Biochemist: Which surface of the target, a DUF1842 domain-containing protein from Mycobacterium sp., does this antibody Fv cover?

Target sequence: MNPETPGLHPHYTLICDDVRLELGNRFSLIGVFQNIVTAQLPISLVKLAAVTYWHGQGTGAAQVRVVSPDRTEVIVISEPTTIDLPAGGFTHNVVLFVNVALQREGTYWVQTLLDSKVVGEVPFSVVLQQPESA

Starting Fv: VH: QVQLVQSGAELKKPGSSVKVSCKASGYTFTNSAMNWVKQAPGQGLEWIGRIKVRYDETHYNQDFKDKATLTVDKSTNTAYMELSSLRSEDTAVYYCARFTLDEGIDWGQGTLVTVSS VL: DIQMTQSPSTLSASVGDRVTITCKASENIYAFVSWYQQKPGKAPKLLIYGADDLKTGVPSRFSGSGSGTDFTLTISSLQPDDFATYYCGQELSKKSTFGQGTKVEVK

Structural biologist: It covers the loop around Asp70 to Glu73, neighboring strands, and patches at Arg104 and Lys117. Every structure and outcome here is computed, and none comes from an assay. Binder residues carry HC or LC for heavy or light chain, numbered sequentially along each; unlabelled residues are the target's. Each variant is built on and compared with the template, the best design so far.

Biochemist: What about HC K52I with LC A31S? HC Lys52 forms a salt bridge with Glu73 and sits near the like-charged Arg104, while LC Ala31 grazes Ser116.

Structural biologist: The variant scores far below the template, with no reliable pose. Isoleucine cannot pair with Glu73, a plausible cost, though the serine may contribute.

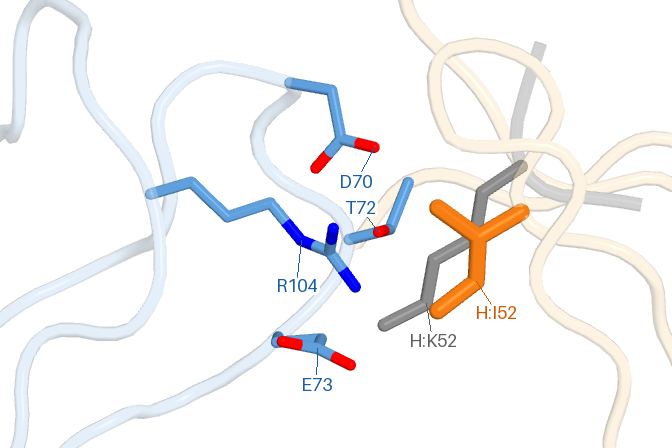
HC K52I, with the old side chain gray, the new one orange, and target Asp70, Thr72, Glu73 and Arg104 blue. In every panel, a dashed line is a polar contact in that particular model; some don't hold up in repeat predictions, and the text doesn't count them.

Biochemist: And LC Y30N with LC K94R? The tyrosine hydrogen-bonds to Glu79, and the lysine pairs with Glu73.

Structural biologist: They come out about level with the template, which stays. Neither new residue holds a steady contact, and HC Phe99 leaves Thr72, while HC Lys52 gains packing against Glu73. Those two light-chain contacts seem dispensable here.

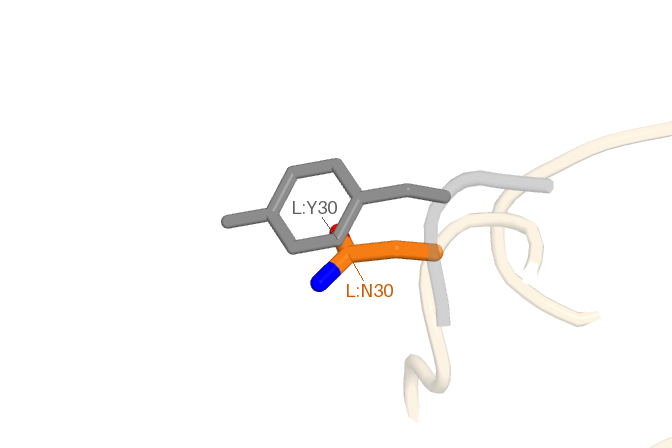
LC Y30N, with the old binder overlaid on the new pose and no target residue close enough to draw.

Biochemist: HC Ser32, in CDR-H1, lightly touches Asp70 and Thr72. How does HC S32R fare?

Structural biologist: It falls far behind in the prediction, and its placement is uncertain. Despite the nearby acid, there may be too little room for arginine.

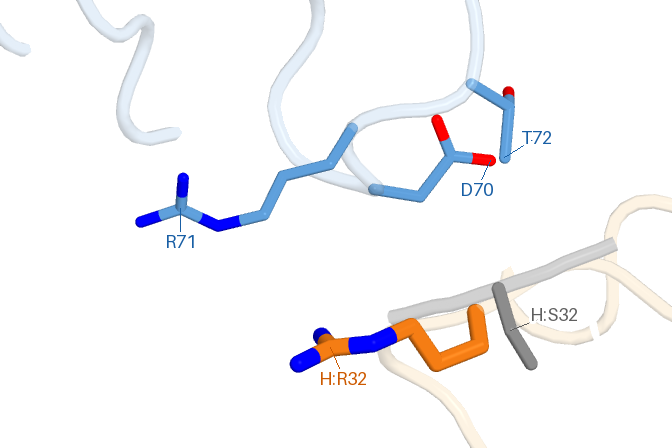
HC S32R beside target Asp70, Arg71 and Thr72.

Biochemist: What of HC L101R with LC K94L? HC Leu101, in CDR-H3, lies against Val67 and Arg71 through Val74, sharing a backbone hydrogen bond with Arg71. LC Lys94 pairs with Glu73.

Structural biologist: This pair scores far below the template. No dependable pose emerges, but I suspect a long cation suits neither the valines nor Arg71. The light-chain substitution could add to the cost.

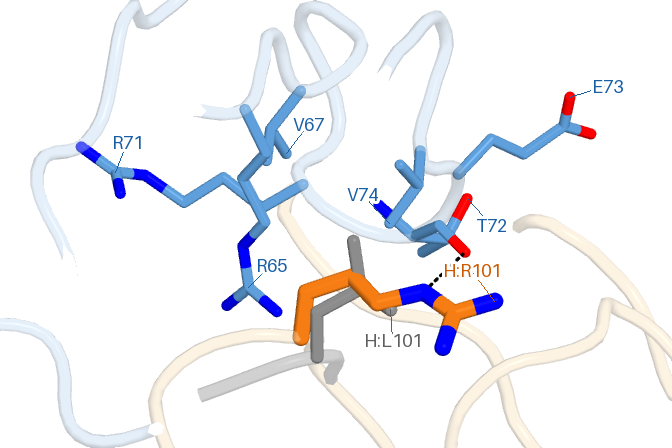
HC L101R among target Arg65, Val67, Arg71 and Val74.

Biochemist: Consider HC D102E with LC D53N. HC Asp102 bridges to Arg65 and Arg71, hydrogen-bonds to Gln111 and lies near Glu121. LC Asp53 hydrogen-bonds to Asn2 and rests against Lys117.

Structural biologist: The prediction is essentially unchanged, so neither is kept. The glutamate retains Arg71 and Gln111 but loses Arg65, the asparagine retains only Lys117, and HC Arg54 leaves Pro69. Keeping an acid beside Arg71 may be enough.

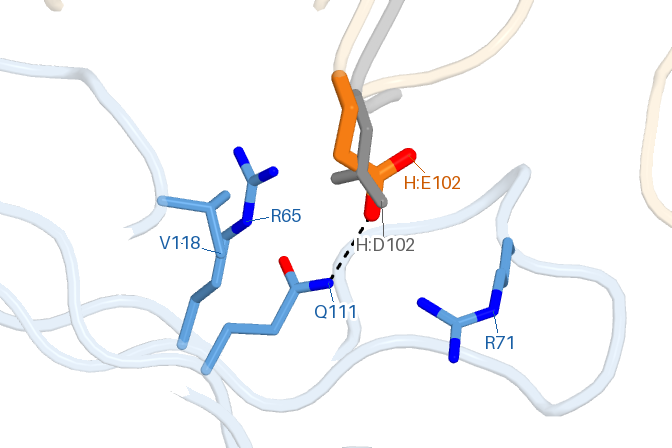
HC D102E with target Arg65, Arg71, Gln111 and Val118.

Biochemist: HC Asn31 just brushes Pro69 and Asp70. What does HC N31H do?

Structural biologist: It scores below the template and cannot be placed with confidence. The old contacts are too slight to explain why.

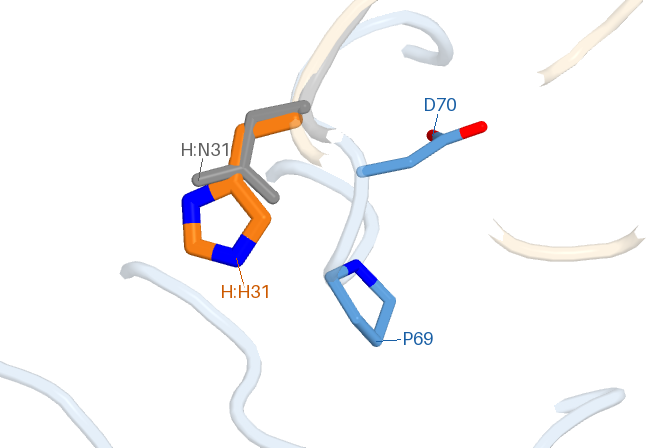
HC N31H near target Pro69 and Asp70.

Biochemist: And LC A31G alone, removing the methyl group from the CDR-L1 residue that grazes Ser116?

Structural biologist: That comes out ahead and becomes the template. The glycine backbone hydrogen-bonds to Ser116, perhaps because the loop can approach more closely. LC Asp53 gains a salt bridge with Lys117, HC Lys52 meets Thr72, and HC Leu101 meets Arg65. Some contacts go, including HC Leu101's backbone bond to Arg71.

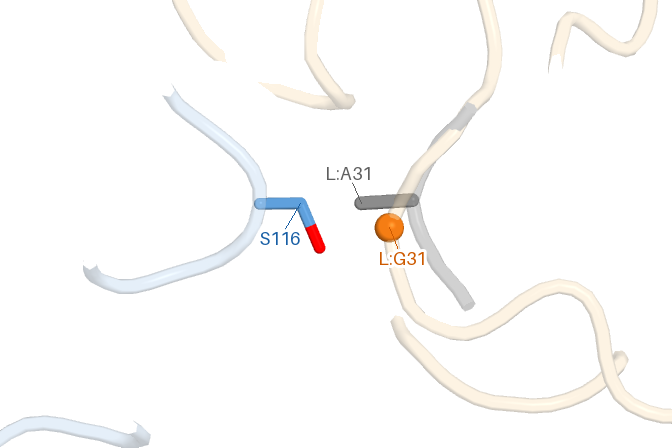
LC A31G beside target Ser116.

Biochemist: How about HC N31Y with LC Y30I? The asparagine skims Pro69, Asp70 and Arg71; LC Tyr30 hydrogen-bonds to Glu79 and leans on Pro80.

Structural biologist: The variant comes out behind. HC Tyr31 packs against Arg71, but LC Ile30 finds no lasting partner, and LC Gly31 loses its bond to Ser116. The light-chain losses may outweigh the added packing.

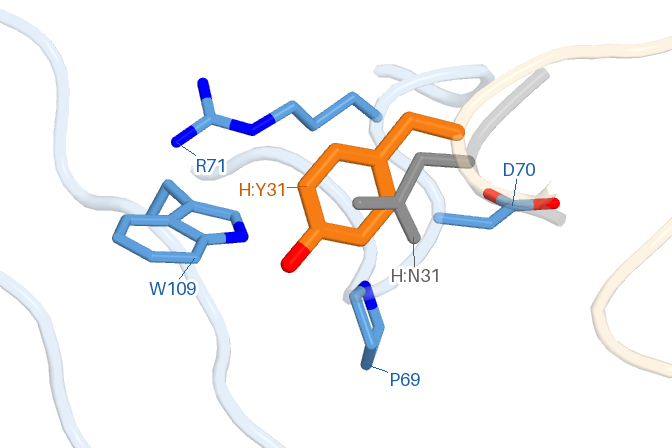
HC N31Y with target Pro69, Asp70, Arg71 and Trp109.

Biochemist: HC Tyr55, in CDR-H2, lies against Asp70 and Arg104. What happens with HC Y55N?

Structural biologist: It scores far below the template. Asparagine scarcely reaches Arg104, which suggests that the broad aromatic ring supplies packing a small amide cannot.

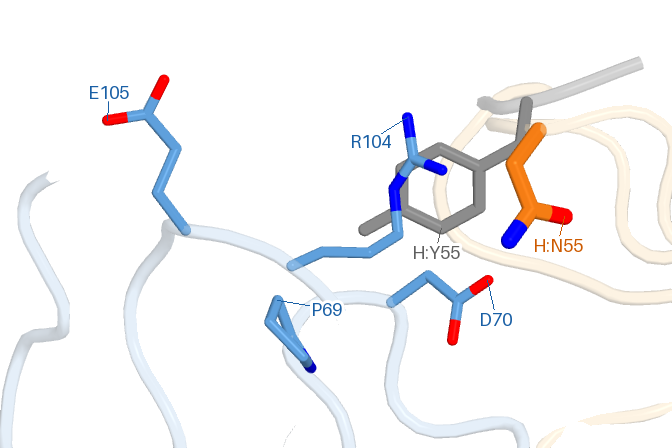
HC Y55N with target Pro69, Asp70, Arg104 and Glu105.

Biochemist: And HC E57D with LC D53Q? The old acids form salt bridges with Arg104 and Lys117, respectively.

Structural biologist: Together they land far behind in the prediction. HC Asp57 still pairs with Arg104, whereas LC Gln53 touches Lys117 without a salt bridge, and the LC Gly31 bond to Ser116 disappears. Either the shorter acid or the disturbed light-chain contacts could be responsible.

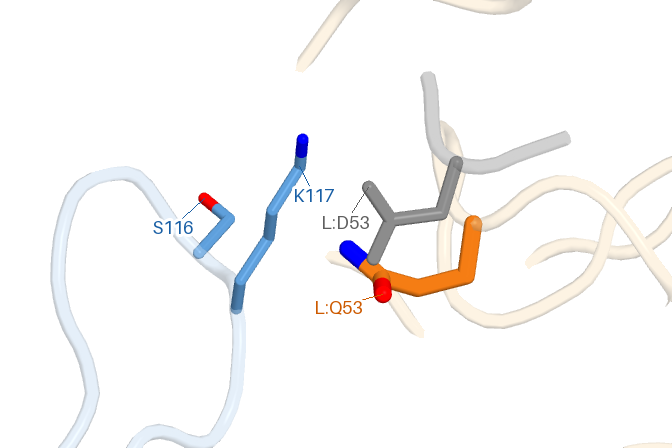
LC D53Q near target Ser116 and Lys117, with the old binder overlaid on the new pose.

Biochemist: LC Leu92, in CDR-L3, has no consistent target contact. What about LC L92A?

Structural biologist: It scores below the template. Alanine makes no steady contact either, but packing shifts elsewhere: LC Lys94 loses it at Glu73 and HC Lys52 at Thr72. The leucine may support the loops indirectly.

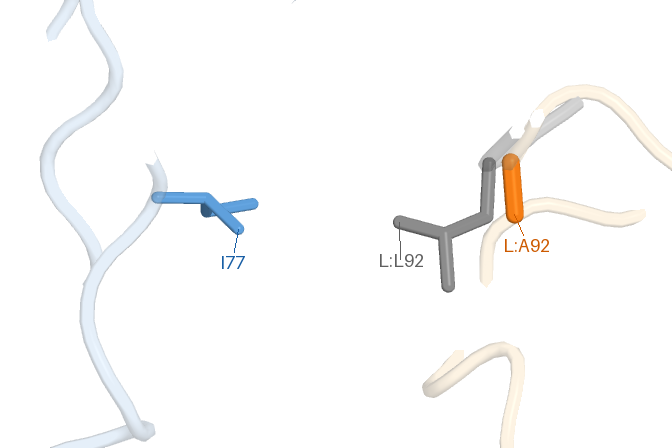
LC L92A with target Ile77.

Biochemist: Take HC K52R with LC G50Y. The lysine touches Thr72 and pairs with Glu73, while the glycine hardly meets Lys117.

Structural biologist: This variant scores above the template and replaces it. HC Arg52 bridges to both Asp70 and Glu73 and hydrogen-bonds to Thr72, and LC Tyr50 lies against Ser116 and Lys117. HC Leu101 also regains its backbone bond to Arg71. Arginine's forked tip probably suits the paired acids, though the credit cannot be divided.

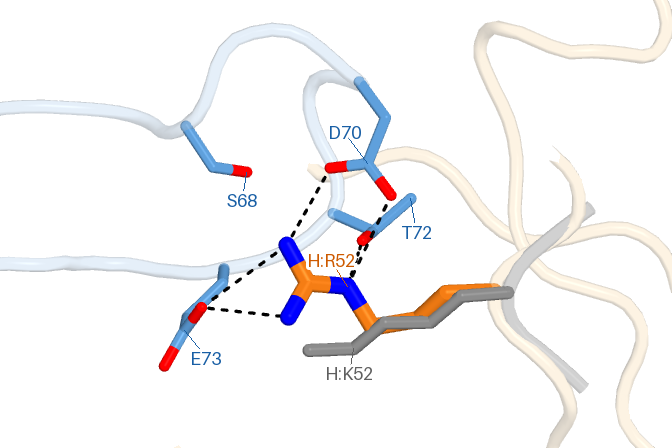
HC K52R among target Ser68, Asp70, Thr72 and Glu73.

Biochemist: HC Ala33 sits against Thr72. How does HC A33S compare?

Structural biologist: It roughly ties, and the template keeps alanine. Serine touches Thr72 too, although LC Tyr30 loses packing against Glu79. Either small side chain appears to fit.

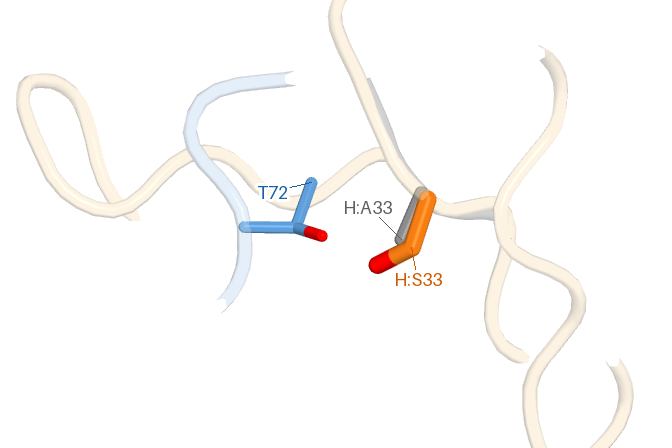
HC A33S beside target Thr72.

Biochemist: What does HC Y55N do on this template, where the tyrosine still contacts Asp70 and Arg104?

Structural biologist: Again it comes out far behind, now without a trustworthy pose. The same result in both backgrounds strengthens the case for the ring.

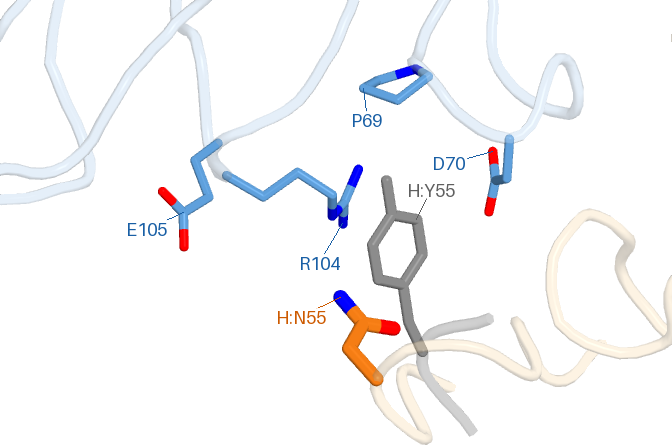
HC Y55N near target Pro69, Asp70, Arg104 and Glu105.

Biochemist: And HC L101V with HC I105L? HC Leu101 contacts Val67 and Arg71 through Val74, while HC Ile105 has no stable target partner.

Structural biologist: The pair comes out ahead, and both enter the template. Valine keeps those contacts and the Arg71 backbone bond, adding packing and a backbone hydrogen bond to Arg65. A shorter hydrophobic side chain may seat the loop better. HC Leu105 makes no steady contact but could help shape it.

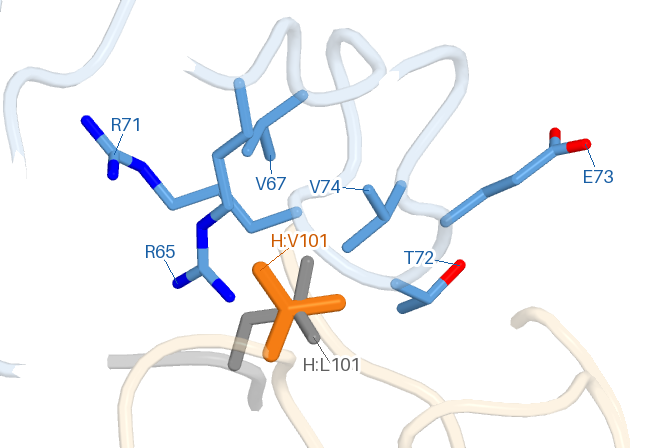
HC L101V among target Arg65, Val67, Arg71 and Val74.

Biochemist: What about LC Y50G with LC D53G? In CDR-L2, the tyrosine covers Ser116 and Lys117, and the aspartate touches Lys117.

Structural biologist: That scores above the template and is carried forward. LC Gly50 only skims Asp115 to Lys117, and LC Gly53 grazes Lys117, which framework residue LC Tyr49 now packs against. HC Arg52 also sits near the like-charged Arg104. Removing the side chains may make room for LC Tyr49, and LC Tyr50 is evidently unnecessary in this setting.

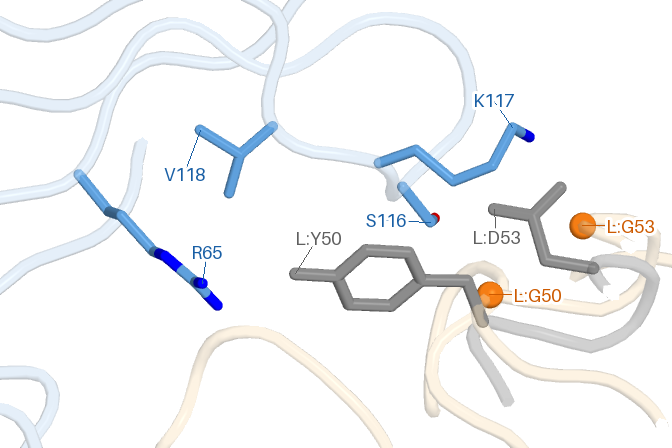
LC Y50G and LC D53G with target Arg65, Ser116, Lys117 and Val118.

Biochemist: Which design is best overall?

Structural biologist: That one, which scores far above the start and has a confidently predicted interface. It carries HC K52R, HC L101V, HC I105L, LC A31G and LC D53G, with LC Gly50 restored.

Its sequence is: VH: QVQLVQSGAELKKPGSSVKVSCKASGYTFTNSAMNWVKQAPGQGLEWIGRIRVRYDETHYNQDFKDKATLTVDKSTNTAYMELSSLRSEDTAVYYCARFTVDEGLDWGQGTLVTVSS VL: DIQMTQSPSTLSASVGDRVTITCKASENIYGFVSWYQQKPGKAPKLLIYGADGLKTGVPSRFSGSGSGTDFTLTISSLQPDDFATYYCGQELSKKSTFGQGTKVEVK

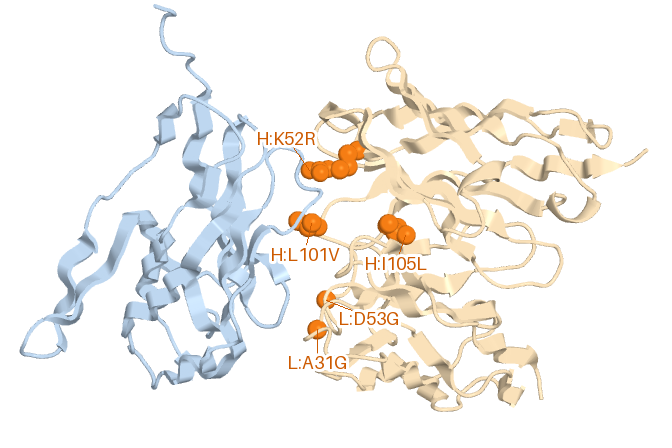
The whole final complex, with the target pale blue, the binder pale orange, and side chains that differ from the start as orange spheres.

Biochemist: So what does this target want from a binder?

Structural biologist: The predictions favor a heavy chain that surrounds the Asp70 to Glu73 loop. That means a cation at HC 52 for its acids, arginine in the best design; a tyrosine ring at HC 55 against Asp70 and Arg104; and a compact hydrophobic residue at HC 101 beside Val67 and Val74. Acids at HC 57 and HC 102 meet the target's arginines, and small residues suit HC 32 and HC 33.

On the light chain, they favor glycine at LC 31, whose backbone reaches Ser116, and room for LC Tyr49 and LC Asp52 to meet Lys117. They disfavor arginine at HC 32, rings at HC 31, and shrinking HC Tyr55 or LC Leu92. On the weaker evidence of paired substitutions, they also argue against removing the charge at HC 52 or putting a positive one at HC 101.